Nanobody design against Sm protein G

The target was Sm protein G from Bigelowiella natans.

Target sequence: MSIKINIPDLKLFMEEEIQIQLKNKLCLKGTLRGFDQFLNIVLEKSSYSKESNYFDILIVRGNSIISVSKL

Starting nanobody (VHH), numbered sequentially along the chain: EVQLVESGGGLVQAGGSLRLSCAASGRTSSIADMGWFRQAPGKERTFVARISLSGGSTYYADSVKGRFTISRDNAKNTVYLQMNSLKPEDTAIYYCAAYSWYGGLFLPRYWGQGTQVTVSS

Structure prediction before any mutation:
């Protein structure tokens, strides 16, 4: 049984603070600034949810994403 | 390429209204959504509003919901921001942005030079 990927239409989340569940069990938070057709995404002011350190700009590979949700 | 020109900024008293316009020219067929950002003195540029190509979907920052209205006239390649019930906190340079699928990437690719809005108390 394979993992079910659930990534909604990212245009709905443009400029919104979002949470990303990654395949490596980690969770990212950040503001959605862009995405491509392969669901690679650009996050601003991102951090792993358990940490206080921020990344100014982070590119998240689409193939590493399990799910995306609005915070 | 795409060129964006904002207009309609100025000085207005609190409680007043302004209407910003942003005319797009050049390769406008590549433009999808259009929107507005603003940058207050000493602050980072922040999102204000965005409208889909069709005009059927609009998106607003929480701080402007109910006061600002985005609209577009595709025949004129122009987007508008109607700003009502203005507050001193709305004082900023307002930037027009055009979103595109450049290289497959959906993001605000084109930016105007900005128009100053100053709201006095």
């Amino acid at each position: 049984m394979s993992i079910k990927i659930n990534i909604p239409d990212l245009k709905l989340f443009m400029e919104e603070e979002i949470q990303i569940q990654l395949k490596n069990k980690l969770c990212l938070k950040g503001t959605l600034r862009g995405f491509d057709q392969f669901l690679n995404i650009v996050l601003e002011k991102s951090s792993y949810s358990k940490e206080s350190n921020y990344f100014d700009i982070l590119i998240v590979r689409g193939n590493s994403i399990i799910s995306v949700s609005k915070l | 390429e795409v060129q964006l020109v904002e207009s309609g900024g100025g000085l207005v008293q609190a409680g007043g209204s302004l209407r910003l316009s942003c005319a797009a020219s050049g390769r406008t067929s590549s433009i999808a959504d259009m929107g507005w950002f603003r940058q207050a003195p000493g602050k980072e540029r922040t999102f204000v509003a965005r409208i889909s190509l069709s005009g059927g979907s609009t998106y607003y920052a929480d701080s402007v919901k109910g006061r600002f209205t985005i609209s577009r006239d595709n025949a004129k390649n122009t987007v508008y921001l109607q700003m009502n019930s203005l507050k001193p906190e709305d004082t900023a340079i307002y930037y027009c942005a055009a979103y595109s699928w450049y290289g497959g990437l959906f993001l605000p690719r084109y930016w105007g030079q900005g128009t100053q809005v100053t709201v006095s108390s």

All structures and changes in binding described here were computed predictions, plausible as estimates but never measured.

In step 1, the predicted affinity conferred by F106H trailed that of the starting design, which served as the incumbent. The mutation replaced Phe106, in the binder's CDR3 loop, with a smaller and more polar ring. Neither version could be placed reliably on the target, so no particular contact explained the loss. Phe106 was retained.

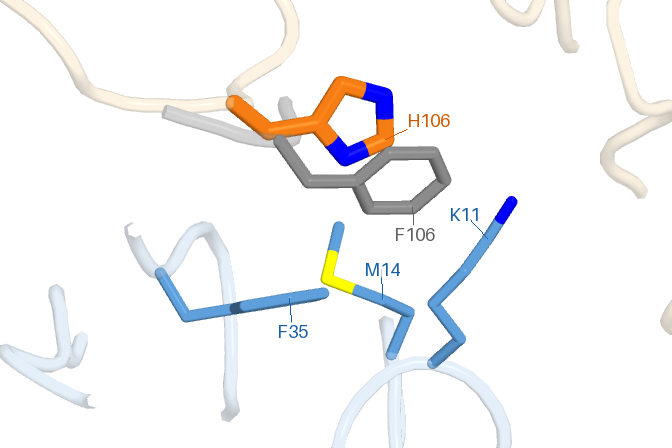
F106H with target Lys11, Met14 and Phe35, showing the old side chain in gray, the new one in orange and the target residues in blue. Dashes in these pictures mark polar contacts in a single prediction; the description keeps to bonds found in a majority of the models.

For step 2, the Y99H and L105N variant was built from the incumbent, and it was predicted to be the weaker binder. Both mutations traded hydrophobic surface in CDR3 for more polar groups. That may have been the cost, but the binding geometry was uncertain before and after, and the effects of the two could not be separated. Both were dropped.

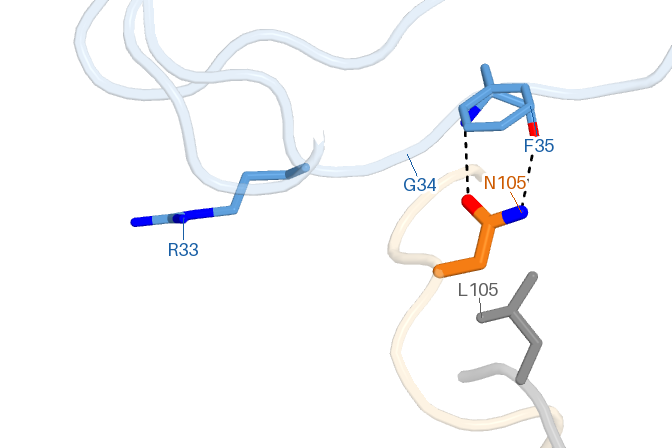
L105N with target Arg33, Gly34 and Phe35, with the old binder laid onto the new pose.

Following Y59E and F106N in step 3, predicted binding to the target was reduced. The binder lost an aromatic ring in each of two loops, as Tyr59 in CDR2 became an acid and Phe106 in CDR3 a small amide. With no dependable model of either complex, the decline could not be assigned to one site, and the starting design remained the incumbent.

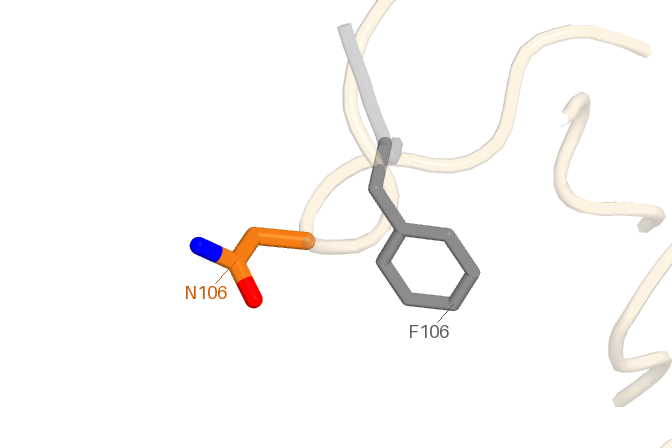
F106N, with the old binder laid onto the new pose and no target residue near enough to draw.

In step 4, F106Y in the binder produced predicted binding about equivalent to the incumbent's. Tyrosine kept the six-membered ring of phenylalanine and added a hydroxyl. Since histidine had done worse here, the larger ring seemed to matter, although the binder still had no settled position on the target. The mutation was not kept at this step.

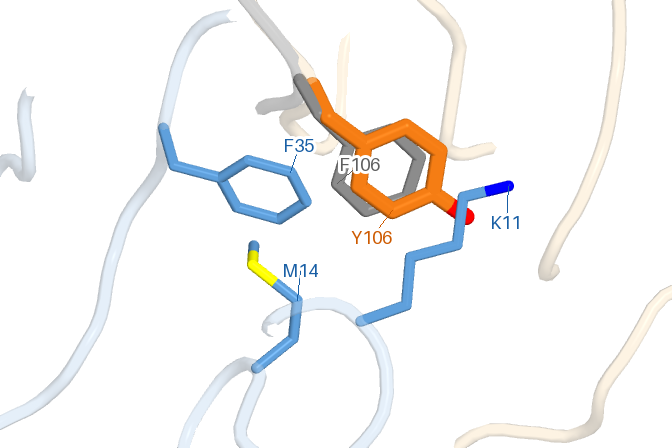
F106Y with target Lys11, Met14 and Phe35.

In step 5, the predicted affinity conferred by L105F together with F106Y exceeded that of the incumbent, and a credible complex emerged. In CDR3, Phe105 lay against target Phe35, Asp36, Asn40 and Val42. Its neighbour Tyr106 rested on target Lys11, Met14 and Phe35, and its backbone formed a hydrogen bond with the backbone of that Phe35, a strand residue.

Because F106Y alone had changed little, the gain pointed to L105F, at least in the presence of Tyr106. A broad, flat ring probably covered this stretch of the target's strands better than a branched leucine could. The double mutant became the incumbent.

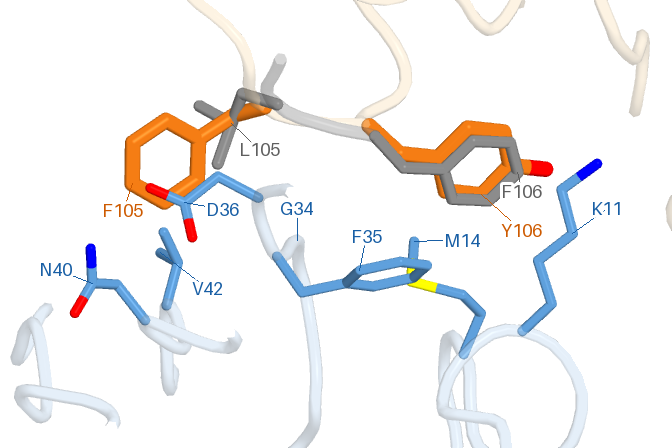
L105F and F106Y with target Lys11, Met14, Gly34, Phe35, Asp36, Asn40 and Val42.

The D33Y variant, built from the incumbent in step 6, was modelled as by far the weaker binder. Asp33 in CDR1 had formed a salt bridge with Lys11, on a helix of the target. Tyrosine removed the negative charge and added bulk, and the variant no longer docked convincingly. The lost charge pairing was a likely cause, though crowding could have contributed. Asp33 stayed.

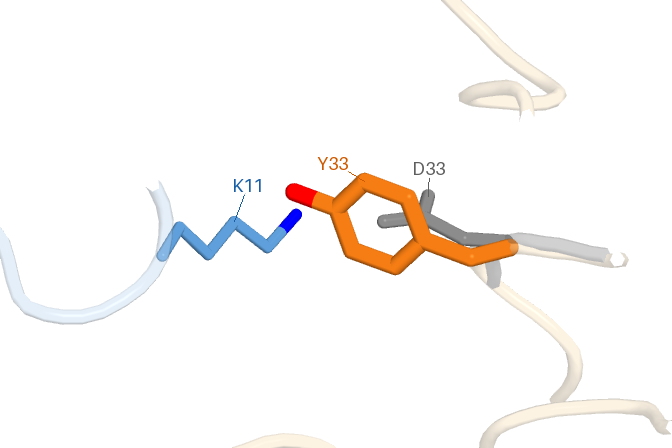
D33Y with target Lys11, with the variant laid onto the earlier design's pose.

Following F105H in step 7, computed binding was sharply reduced. The binder's Phe105 had covered target Phe35, Asp36, Asn40 and Val42, whereas histidine left the whole complex uncertain. A flat ring alone was apparently insufficient. The smaller, more polar imidazole offered less hydrophobic surface and would be more costly to withdraw from water. The mutation was discarded.

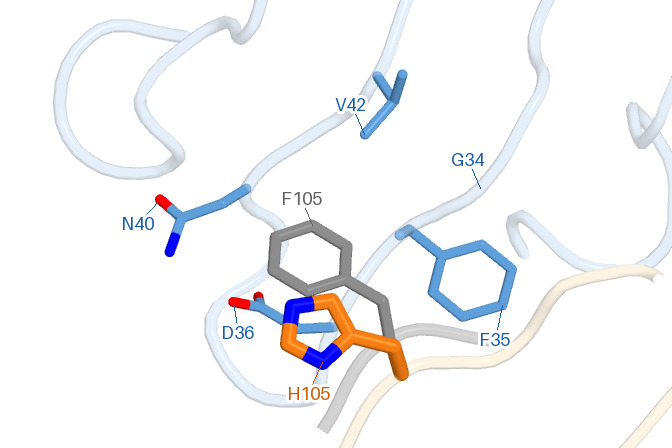
F105H with target Gly34, Phe35, Asp36, Asn40 and Val42.

In step 8, P108Y produced much looser predicted binding when compared with the incumbent. Pro108 in CDR3 had only grazed target Glu15 and Arg33, yet with tyrosine in its place no reliable binding mode was found. A light contact did not necessarily mean spare room: the large ring may have crowded the target or disturbed the loop carrying binder residues 105 and 106. Pro108 was retained.

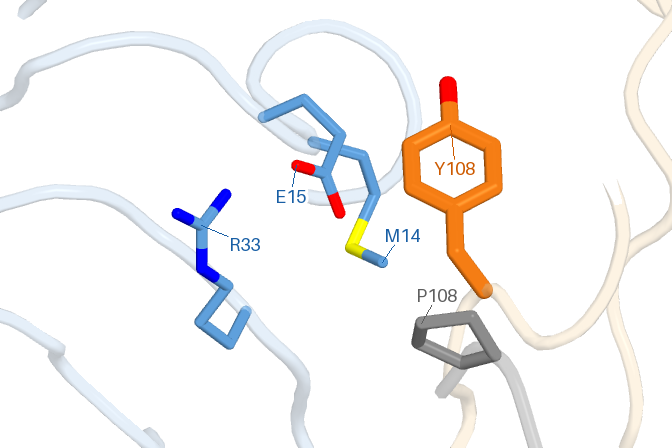
P108Y with target Met14, Glu15 and Arg33.

In step 9, the affinity expected from R109H exceeded that of the incumbent. Neither arginine nor histidine at this CDR3 position made a lasting contact with the target, and the differences appeared elsewhere. Binder Arg50 in CDR2 gained a hydrogen bond to the backbone of target Met14, and binder Trp101 in CDR3 settled against target Asp36. The benefit therefore seemed indirect, perhaps because removing a long, charged side chain let the loop sit differently. His109 was carried forward.

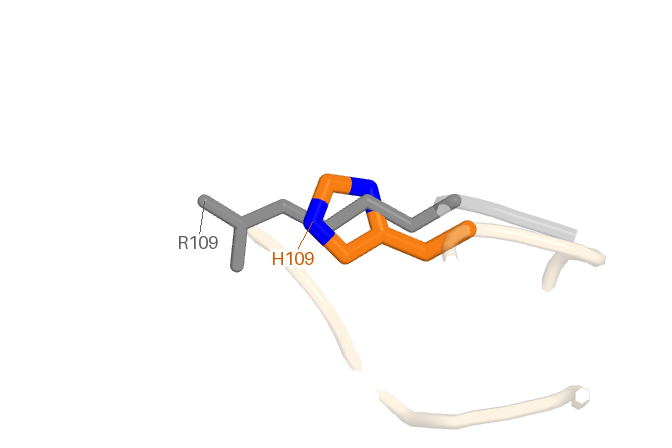
R109H, with no target residue near enough to draw.

Step 10 built the G104S variant from the new incumbent, and it was predicted to be a much weaker binder. Serine at this CDR3 position brushed target Phe35, Asp36 and Gln37 just as glycine had, so the local contacts did not explain the drop. Farther away, binder Arg50 lost its hydrogen bond to the backbone of target Leu12. Glycine can adopt backbone angles that are unfavorable for other residues, and the loop may have needed that freedom. Gly104 was kept.

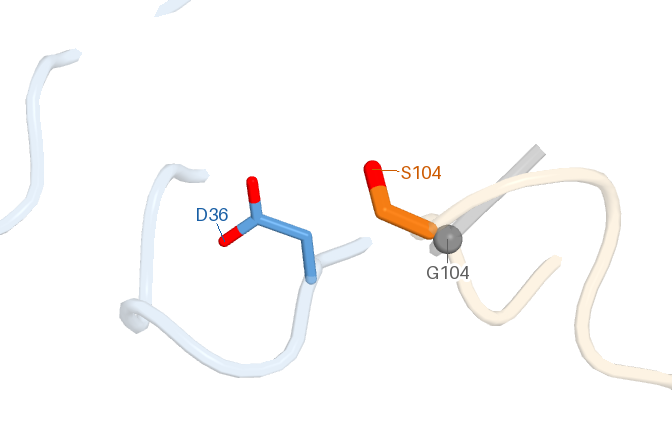
G104S with target Asp36.

Following F105W in step 11, predicted binding to the target was enhanced. Binder Trp105 preserved the contacts with target Phe35, Asp36, Asn40 and Val42 and also reached target Gly34. A glycine leaves the backbone of a strand open to a flat ring, and the larger indole plausibly spread over that surface while still covering the hydrophobic side chains nearby. Trp105 joined Tyr106 and His109 in the incumbent.

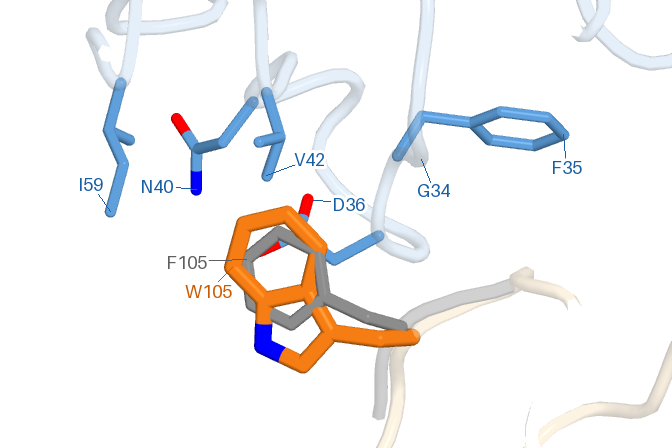
F105W with target Gly34, Phe35, Asp36, Asn40, Val42 and Ile59.

In step 12, Y99K and W105V together produced far looser modelled binding than the incumbent showed. Binder Tyr99 had lain against target Met14 and Glu15 and hydrogen-bonded to the latter, while Trp105 had covered the strand patch around target Phe35. With both CDR3 rings gone, the binder could not be positioned with confidence. Lysine might in principle have paired with target Glu15, but no such benefit was evident. Neither mutation was tried alone, so their shares of the loss were unknown, and both were rejected.

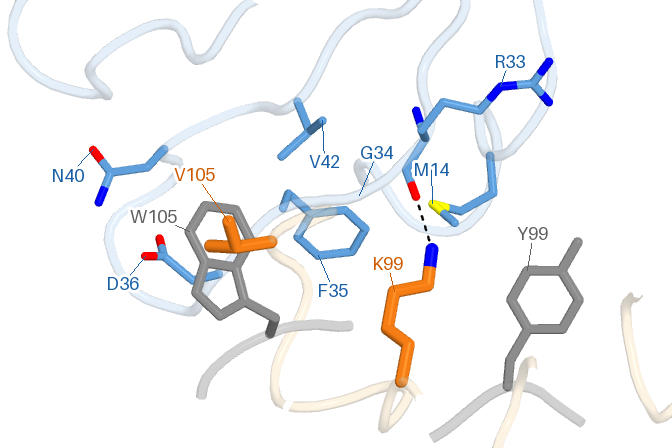
Y99K and W105V with target Met14, Arg33, Gly34, Phe35, Asp36, Asn40 and Val42.

In step 13, the predicted affinity conferred by Y106R fell far behind that of the incumbent. Binder Tyr106 had spanned target Lys11, Met14 and Phe35 and paired its backbone with that of Phe35. The arginine variant had no well-defined placement. A flexible, positive side chain was probably a poor substitute for a ring between methionine and phenylalanine, especially with a target lysine close by. Tyr106 stayed.

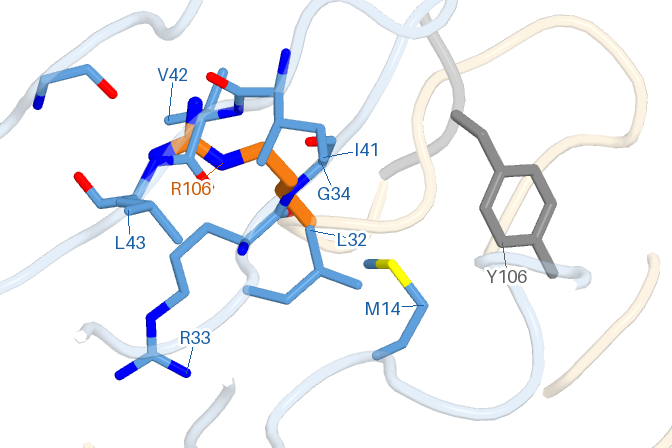
Y106R with target Met14, Leu32, Arg33, Gly34, Ile41, Val42, Leu43 and Leu58, with the variant laid onto the earlier design's pose.

The W105L variant was built from the incumbent in step 14 and was computed to be the weaker binder. It restored the starting residue at this position. Leucine still leaned on target Asp36 but gave up the close contacts with target Gly34, Phe35, Asn40 and Val42. This supported the idea that binder position 105 contributed by covering a wide area, and Trp105 was retained.

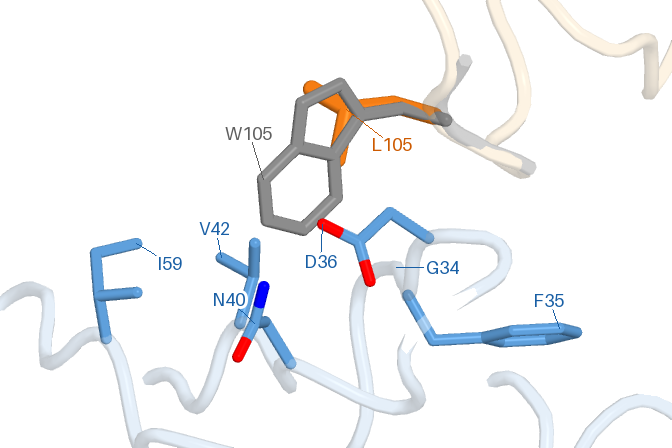
W105L with target Gly34, Phe35, Asp36, Asn40, Val42 and Ile59.

Following P108A in step 15, predicted binding was essentially unaltered. Binder Pro108 had lightly touched target Met14, Glu15 and Arg33, and alanine still skimmed Glu15 and Arg33. Elsewhere, the binder's framework Glu44 came up against target Lys45, while its Trp105 lost contact with target Gly34. The proline ring thus seemed dispensable when a small nonpolar residue replaced it. The incumbent kept Pro108.

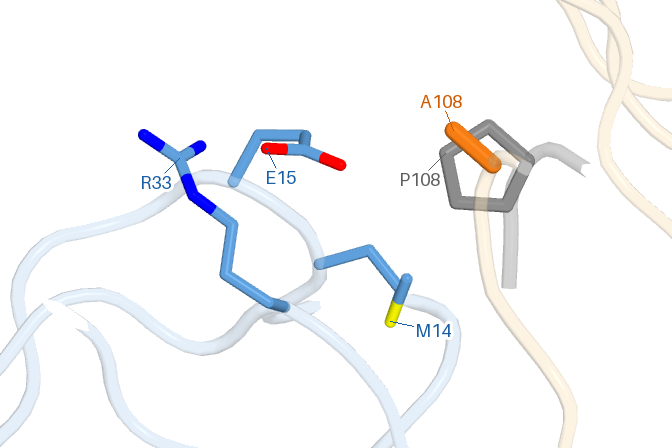
P108A with target Met14, Glu15 and Arg33.

In step 16, P108S in the binder produced much looser predicted binding when compared with the incumbent. Where proline had made only glancing contacts, serine formed a hydrogen bond to target Glu15, so the contacts alone did not account for the loss. Since alanine had been tolerated and tyrosine had not, the site appeared to suit residues that were both small and nonpolar. The new bond may not have repaid the cost of stripping water from the hydroxyl. Serine was not adopted.

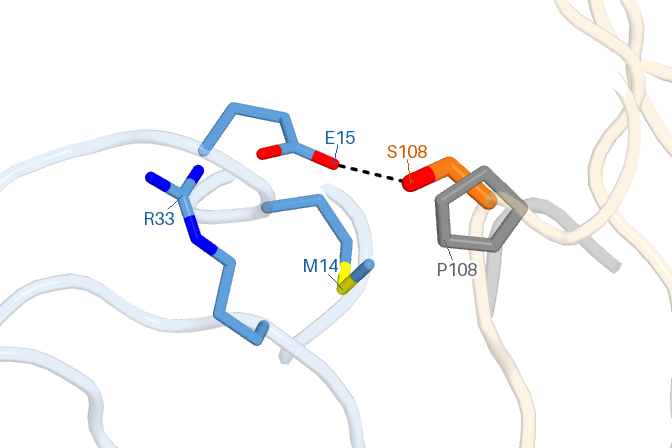
P108S with target Met14, Glu15 and Arg33.

In step 17, the computed affinity conferred by W105I trailed that of the incumbent. Isoleucine made only faint contact with target Phe35 and Asp36, whereas tryptophan had lain firmly on both and on target Gly34, Asn40 and Val42. As with leucine, hydrophobicity without the reach and flat face of a large ring seemed inadequate. The incumbent was unchanged.

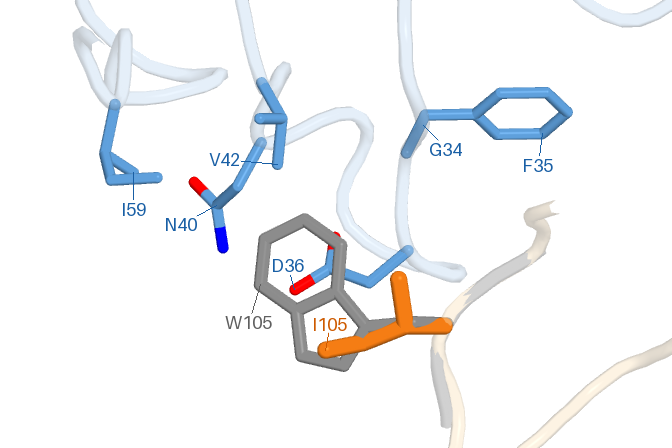
W105I with target Gly34, Phe35, Asp36, Asn40, Val42 and Ile59.

For step 18, the R50W and Y99M variant was built from the incumbent, and it was expected to be a far weaker binder. Arg50 in CDR2 had hydrogen-bonded to the backbone of target Lys11, Leu12 and Met14 and rested against Met14. Tryptophan could hardly reproduce that spread of hydrogen bonds at the end of a helix, and methionine lacked the ring and hydroxyl that binder Tyr99 had offered target Met14 and Glu15. No trustworthy complex resulted. Either mutation or both could have been responsible, and neither was kept.

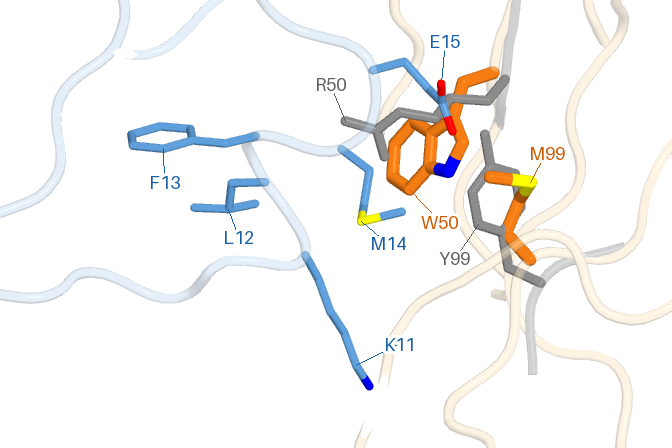
R50W and Y99M with target Lys11, Leu12, Phe13, Met14 and Glu15, with the variant laid onto the earlier design's pose.

Following Y59M in step 19, modelled binding was about the same as the incumbent's. Tyr59 in CDR2 had only just reached target Leu12, and methionine lay against target Glu15 and Glu16 instead. Placing a nonpolar chain beside acidic residues presumably earned little, and the tyrosine had little contact to lose. Tyr59 remained.

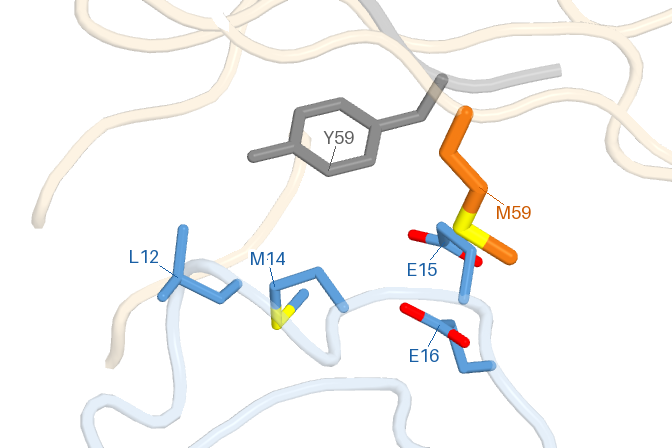
Y59M with target Leu12, Met14, Glu15 and Glu16.

The best design overall was the incumbent from step 11, which differed from the start by L105W, F106Y and R109H. It was predicted to bind far better than the starting nanobody, with moderate confidence in the modelled interface.

Final sequence: EVQLVESGGGLVQAGGSLRLSCAASGRTSSIADMGWFRQAPGKERTFVARISLSGGSTYYADSVKGRFTISRDNAKNTVYLQMNSLKPEDTAIYYCAAYSWYGGWYLPHYWGQGTQVTVSS

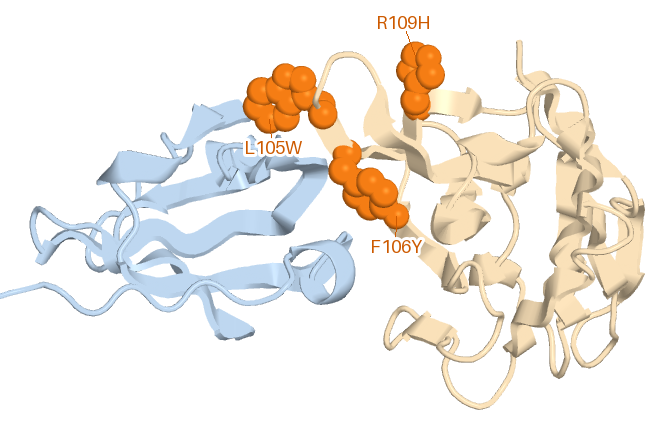
The whole final complex, with the target in pale blue, the binder in pale orange and the side chains changed by L105W, F106Y and R109H as orange spheres.

Taken together, the predictions favored a binder that laid aromatic CDR3 side chains over the target's strand surface around Phe35. Binder position 105 did best with tryptophan, followed by phenylalanine, while leucine, isoleucine and histidine served poorly. Position 106 suited a six-membered ring between target Met14 and Phe35, with its backbone bonded to the strand, and disfavored histidine and arginine. Binder Trp101 added cover over target Phe35 and Asp36.

Around the target's Lys11 to Glu15 segment, the favored design used binder Asp33 for a salt bridge, Arg50 for hydrogen bonds to the target backbone, and Tyr99 for both packing and a hydrogen bond, although the last two were only ever mutated alongside another residue. The binder's framework Phe37 and Phe47 also lay against target Glu15, and its Glu44 paired with target Lys45 while sitting near the like charge of the target's own Glu44. Those framework positions were not varied.

The predictions also favored glycine at binder position 104, proline or alanine at 108, and histidine over arginine at 109, even though these residues touched the target lightly or not at all. Position 59 accepted either tyrosine or methionine. The changes to avoid were shrinking the central aromatic residues or making them strongly polar, giving up the partner of target Lys11, and adding bulk or a hydroxyl at binder positions 104 and 108.